# Tuning an antibody Fv against an AsnC family regulator

The surface covered by this antibody Fv centred on a charged helix of an AsnC family transcriptional regulator from Hyphomicrobiales. It continued over the following loop and strand to the target's N-terminus on one side, and reached a second helix and loop on the other. Every structure and binding outcome described here came from computation, not experiment.

Target sequence: MKCVFVQLRCVPGKTYEVADEIYKREIASELFSTSGDFDLLMKLYVDDGVDIGKYINDNILDIAGISRSLTTLTFKAF

Starting design: VH: QVQLLQSGAELVRPGASVTLSCKASGYIFIAYAIHWVKQTPVRGLDWIGAFYHVLDEAASNQKVKGRAILTADKSSSTAYMELRSLTSEDSAVYYCTRGGGFSGLDVWGTGTTVTVSS VL: DVLMTQTPLSLPVSLGGQASISCRSSQSLVDSSGINYLEWYLQKPGQSPKLLIYKGSTRASGVPDRFSGSGSGTDFTLKISRVETEDLGVYYCFQSDYEPRTFGGGTKLEIK

Binder residues carry the prefix VH or VL, and unprefixed residues belong to the target. Numbering is sequential along each chain and follows no antibody scheme. Each mutant was made from, and compared with, the working design, meaning the best one so far.

## 1. VH I28N, VH Y32A and VH G101E

In CDR-H1, VH I28 rested against M1 and Y45, and VH Y32 against M1. In CDR-H3, the backbone of VH G101 hydrogen-bonded to E26. Following these replacements, the binder was predicted to bind far less tightly, and the starting design stayed. No reliable pose emerged. Lost packing or a new acid beside E26 could have been responsible.

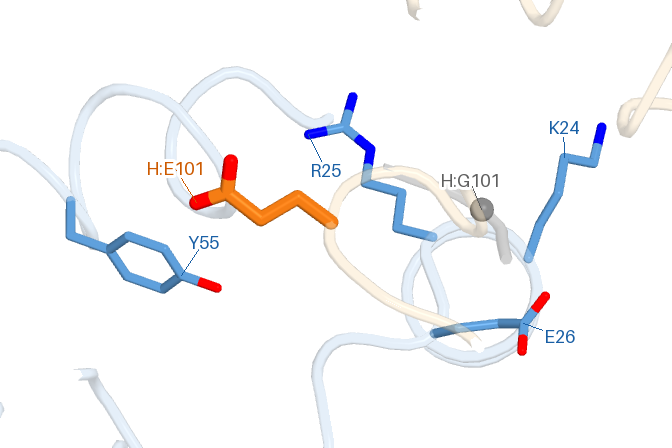
VH G101E laid onto the earlier pose near K24, R25 and E26, with the old side chain gray, the new one orange and target residues blue. In every panel, a dashed line is a polar contact in that particular model; some don't hold up in repeat predictions, and the text doesn't count them.

## 2. VH I30T and VL S33Y

VH I30 lay against S29 and Y45, while VL S33, in CDR-L1, hydrogen-bonded to R25 and the D62 backbone. Following both replacements, predicted binding was enhanced, and this mutant became the working design.

VH T30 hydrogen-bonded to S29 through both backbone and side chain. VL Y33 lay against E21 and I63 and bonded to the A64 backbone. Together, these gains apparently outweighed the loss of the VL D31 salt bridge to R25 and of the contacts from VH H35 and VH Y52 to E26.

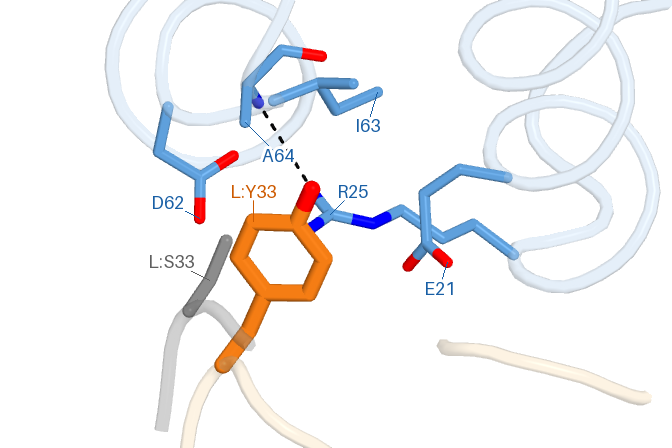
VL S33Y with E21, R25, D62, I63 and A64.

## 3. VH I28N and VH L55I

VH I28 touched M1 and Y45, and VH L55, in CDR-H2, leaned on Y23. Were the binder to take on both replacements, the expected result would be a large loss of binding, so neither was kept. The mutant could not be placed with confidence. Polar asparagine may have suited the methionine and tyrosine poorly, but it was never tested alone.

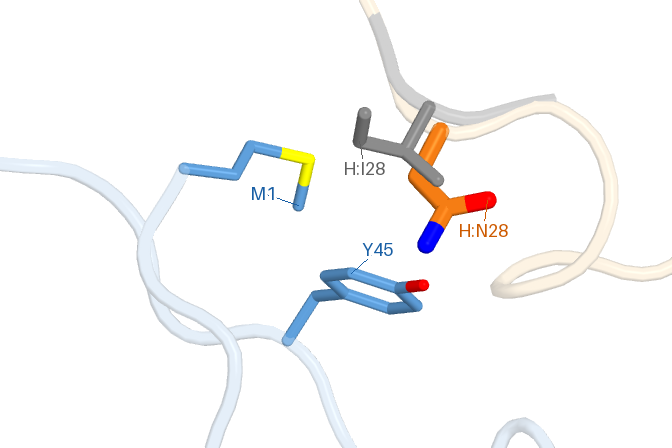
VH I28N laid onto the earlier pose beside M1 and Y45.

## 4. VH F102H

VH F102, in CDR-H3, packed against R25, I27 and N59 and shared a main-chain hydrogen bond with R25. With histidine there, the binder was predicted to bind less tightly, and phenylalanine stayed.

Histidine kept the R25 contacts and hydrogen-bonded to N59, while VH H35 and VH Y52 regained E26. Packing against I27 and N59 disappeared, however, suggesting that nonpolar contact was worth more here than an added hydrogen bond.

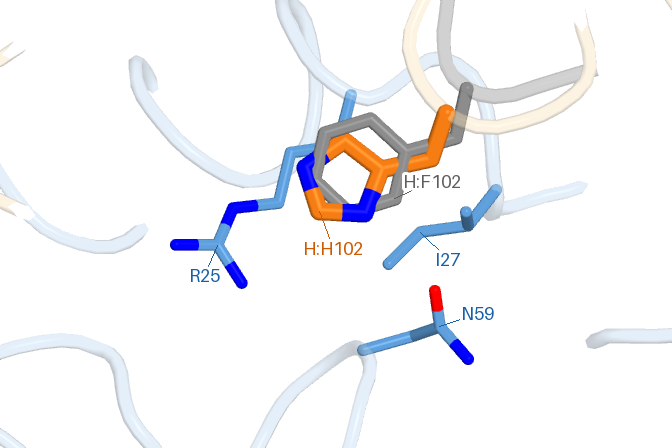
VH F102H with R25, I27 and N59.

## 5. VH Y32K

The ring of VH Y32 sat against M1. Following its replacement with lysine, computed binding was enhanced, and the change was carried forward. Lysine only grazed M1, but VH Y27 now packed there and VH Y52 returned to E26. The benefit may therefore have been indirect, with neighbours settling better once the ring was gone.

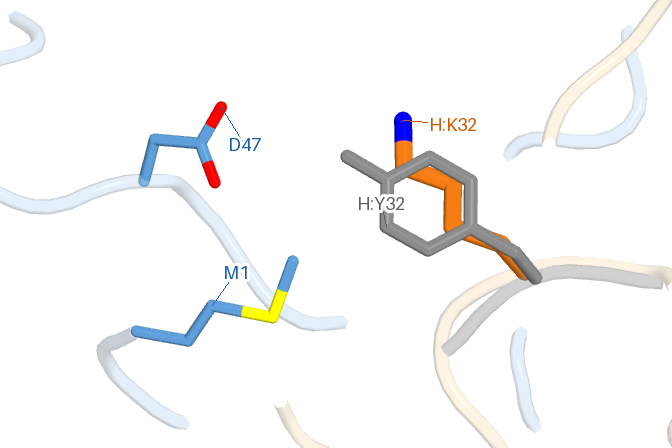
VH Y32K with M1 and D47.

## 6. VH G100W and VL Y33F

VH G100 only brushed R25 and E26, whereas VL Y33 covered E21, I63 and A64 and bonded to the A64 backbone. Taking on this pair would bring a large predicted loss of binding, and it was discarded. There was no trustworthy pose to inspect. Tryptophan may have crowded CDR-H3, and phenylalanine lacked the hydroxyl for hydrogen bonding.

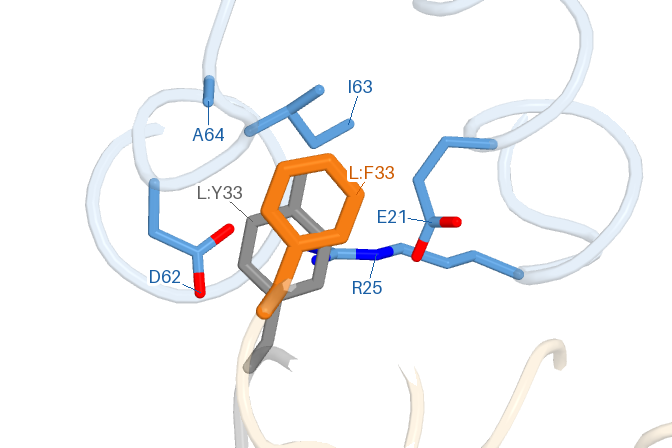
VL Y33F with E21, R25, D62, I63 and A64.

## 7. VH V54A and VL R101I

VH V54 nestled among Y23, A28, S29 and E30, and VL R101, in CDR-L3, formed a salt bridge with E26. After these replacements, the binder was expected to bind far less tightly, and the working design stood. No dependable complex was obtained. Alanine offered less packing surface and isoleucine no charge, so either could have contributed.

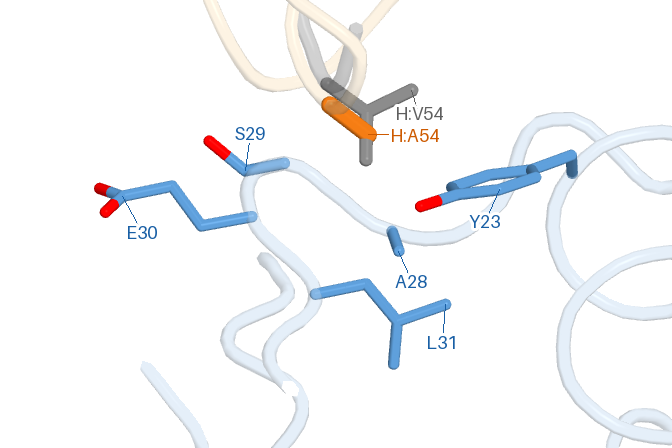
VH V54A with Y23, A28, S29, E30 and L31.

## 8. VH I28F and VH L55H

VH I28 still contacted M1 and Y45, and VH L55 still contacted Y23. With rings at both positions, modelled binding was reduced, and neither was retained. Each new side chain touched the same partners as its predecessor, so the contacts did not explain the decline.

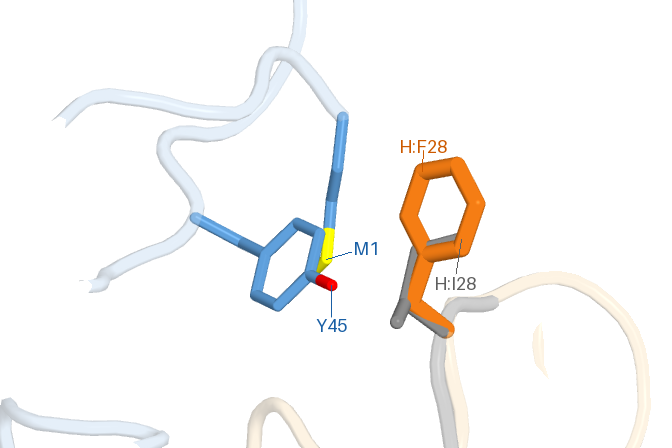
VH I28F with M1 and Y45.

## 9. VL D31K

VL D31 sat close to E21, one negative charge beside another. Were the binder to take on lysine here, the predicted result would be a loss of binding, so aspartate stayed.

Lysine met a like charge of its own in K24. VL Y33 also lost its bond to A64, although VL Y37 gained one to E21. On a helix bearing both charges, the reversal seems to have traded one repulsion for another.

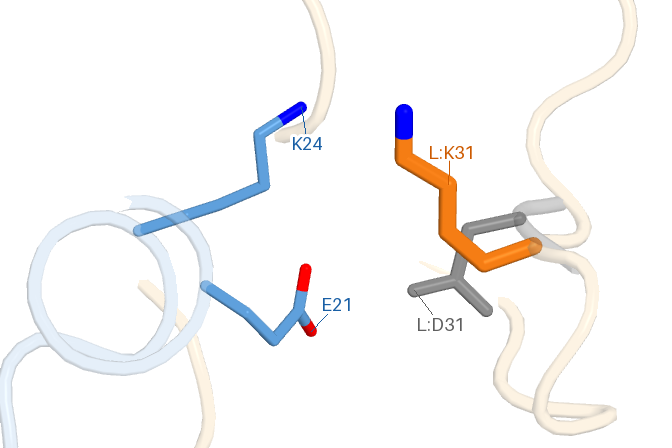
VL D31K with E21 and K24.

## 10. VL D31G and VL Y33L

In CDR-L1, VL D31 lay near E21, and VL Y33 spanned E21, I63 and A64. Following both replacements, the binder was predicted to hold the target far less tightly, and the mutant was dropped.

Glycine made no lasting contact, and leucine packed only against D62. VH Y27 left M1, while VL Y37 bonded to E21. Losing the tyrosine's contacts was a plausible cause, though glycine may also have loosened the loop.

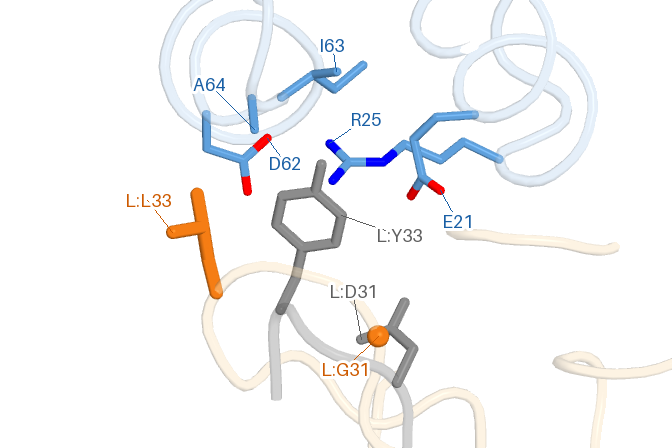
VL Y33L and VL D31G with E21, R25, D62, I63 and A64.

## 11. VH A31F, VH F102D and VL Y33T

VH A31 touched M1 and Y45, VH F102 engaged R25 and N59, and VL Y33 met E21, I63 and A64. Following these replacements, computed binding was sharply reduced, and none was kept. With separate patches altered at once and no credible pose, the loss could not be traced to any one change.

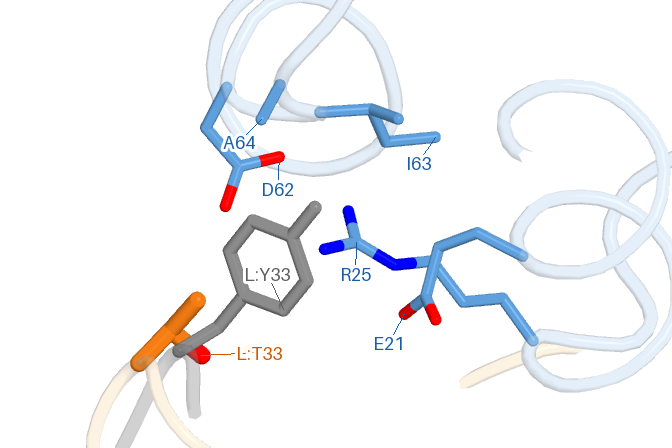
VL Y33T laid onto the earlier pose near E21, I63 and A64.

## 12. VH Y27W and VL Y33F

VH Y27 rested on M1, and VL Y33 combined ring packing with its bond to the A64 backbone. Adopting this pair would be expected to weaken binding, so both tyrosines stayed.

The new rings preserved the packing partners, and VL Y37 gained a bond to E21, but the A64 bond vanished. This pointed to a role for the VL Y33 hydroxyl, without excluding a cost from the tryptophan.

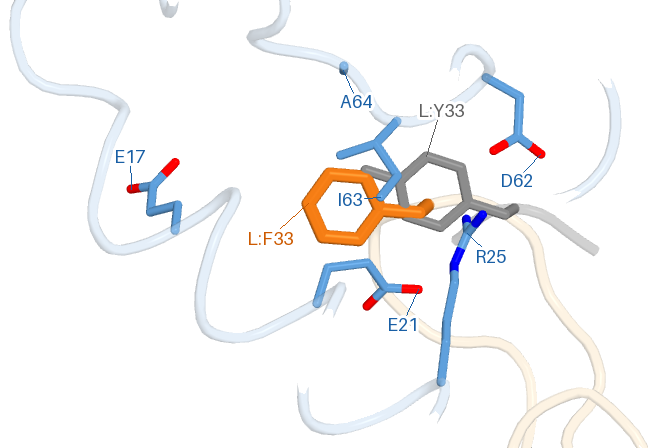
VL Y33F with E17, E21, R25, D62, I63 and A64.

## 13. VH F102Q and VL Y37E

VH F102 lay against R25 and N59 and bonded to the R25 backbone, while VL Y37 lay against K24. With both replaced, the binder was predicted to bind far less tightly, and the working design was unchanged.

Glutamine kept only the R25 packing, and glutamate found no steady partner. VH V54 reached L31, but VH Y27 left M1 and the salt bridge from VL D97 to K24 broke. Removing both rings probably unsettled the grip on the helix.

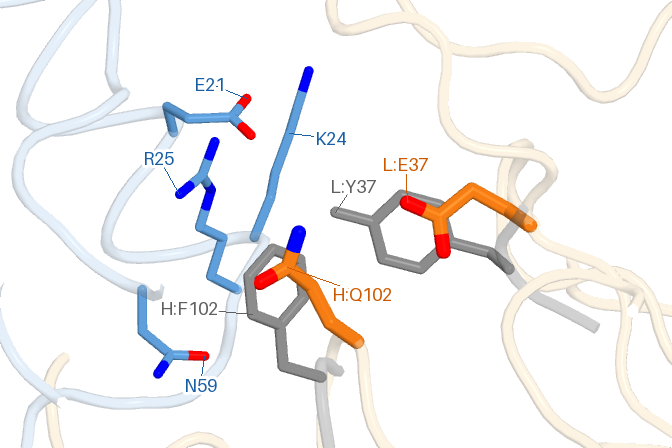
VH F102Q and VL Y37E with E21, K24, R25 and N59.

## 14. VH V54W

VH V54 fitted against Y23, A28, S29 and E30, where helix, loop and strand came together. Following replacement with tryptophan, predicted binding was reduced, and valine stayed. The indole touched Y23 and E26 but gave up A28, S29 and E30, presumably because it was too large for valine's niche.

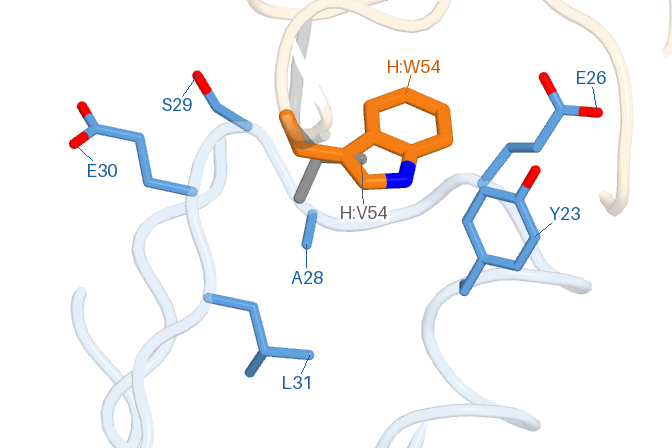
VH V54W with Y23, E26, A28, S29, E30 and L31.

## 15. VH L55R and VL S32R

VH L55 leaned on Y23, while VL S32 had no stable target contact. Were the binder to take on both arginines, the modelled result would be an improvement in binding, and both entered the working design.

VH R55 kept the Y23 packing and added a salt bridge to D20, as arginine's long stem and charged tip allow. VL R32 merely skimmed E17 and A64. The bridge was thus the likelier contributor, although no mutant isolated it.

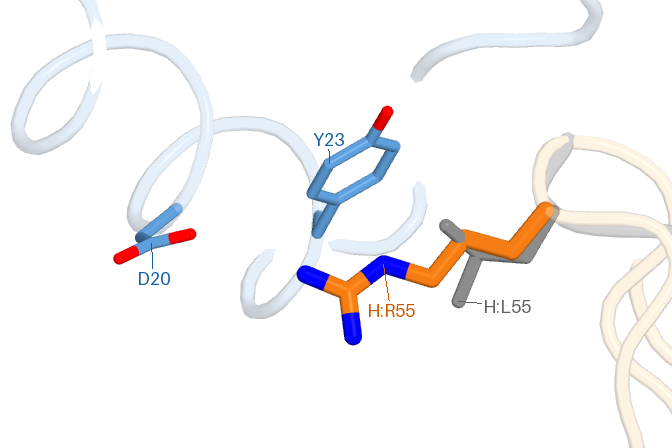
VH L55R with D20 and Y23.

## 16. VH T30H and VL D31K

VH T30 hydrogen-bonded to S29, and VL D31 remained near E21. After these replacements, the binder was expected to bind far less tightly, and both were set aside.

Histidine bonded to Y45 instead of S29, and lysine made no steady contact. VL Y37 and VL K55 gained bonds to E21 and N59, respectively, but VL Y33 lost its bond to A64. VL D31K had already been unfavourable alone, and losing S29 probably added to the cost.

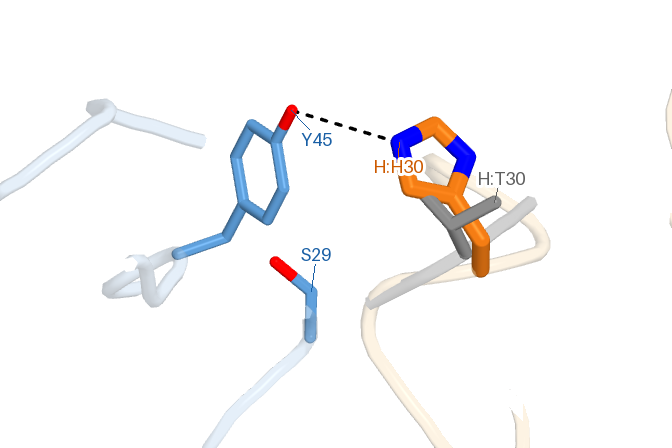
VH T30H with S29 and Y45.

## 17. VH F102L, VH L105Y and VL R101K

VH F102 engaged R25 and N59, VH L105 had no persistent target contact, and VL R101 paired with E26. Following these replacements, computed binding was enhanced, and all were carried forward.

Leucine preserved the packing and the main-chain bond to R25, so an aromatic ring appeared unnecessary. VH Y105 made no steady contact, and VL K101 scarcely reached E26. With a salt bridge lost and nothing evident gained, the contacts did not account for the improvement.

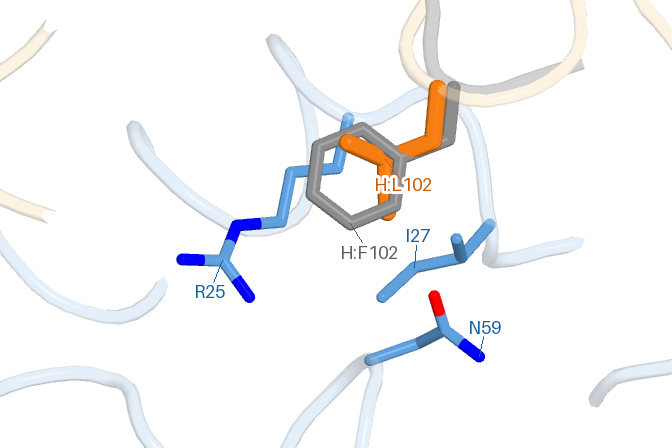
VH F102L with R25, I27 and N59.

## 18. VH H53Q and VH V54I

VH H53 lightly touched S29, and VH V54 now contacted Y23 and the stretch from A28 to L31. Taking on both replacements would bring a predicted loss of binding, so neither was kept.

Glutamine made no lasting contact, isoleucine lost L31, and VH T30 lost its hydrogen bonds to S29. Even modest changes in CDR-H2 may have shifted the neighbouring loop against the strand.

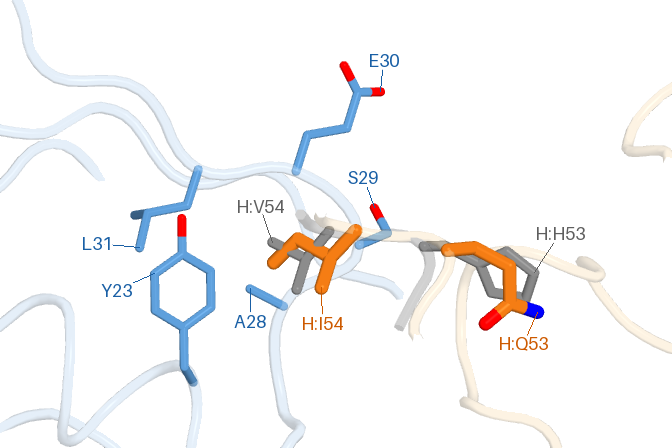
VH V54I and VH H53Q with Y23, A28, S29, E30 and L31.

## The resulting design and what the target wants

Mutant 17 was the best overall and was predicted to bind far better than the starting design, with a confidently modelled interface. It carried VH I30T, VH Y32K, VH L55R, VH F102L and VH L105Y, together with VL S32R, VL S33Y and VL R101K.

Final design: VH: QVQLLQSGAELVRPGASVTLSCKASGYIFTAKAIHWVKQTPVRGLDWIGAFYHVRDEAASNQKVKGRAILTADKSSSTAYMELRSLTSEDSAVYYCTRGGGLSGYDVWGTGTTVTVSS VL: DVLMTQTPLSLPVSLGGQASISCRSSQSLVDRYGINYLEWYLQKPGQSPKLLIYKGSTRASGVPDRFSGSGSGTDFTLKISRVETEDLGVYYCFQSDYEPKTFGGGTKLEIK

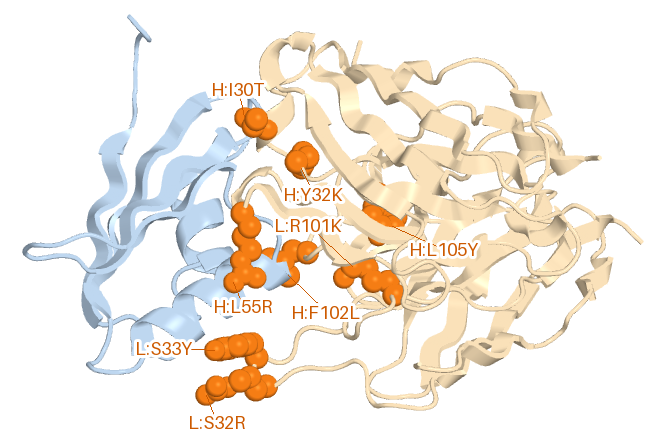
The whole final complex, with the target pale blue, the binder pale orange and side chains that differ from the start as orange spheres.

Around M1 and Y45, the predictions favoured nonpolar packing from VH I28 and VH A31, with VH Y27 on M1 and lysine rather than tyrosine at VH 32. Along the strand they favoured compact residues: threonine at VH 30 to hydrogen-bond with S29, and valine at VH 54.

Along the charged helix, the preferred design placed arginine at VH 55 for D20 and Y23, VL Y37 and acidic VL D97 around K24, and a hydrophobic side chain at VH 102 against R25 and nearby N59. VH H35, VH Y52 and the VH G101 backbone held E26. Tyrosine at VL 33 supplied both a ring and a hydroxyl for the loop from D62 to A64.

Single replacements argued against tryptophan at VH 54, histidine at VH 102 and lysine at VL 31. With less certainty, because they came in combinations, the predictions also disfavoured enlarging VH G100 or VH G101, making VH 28 polar, and giving up either CDR-L1 tyrosine.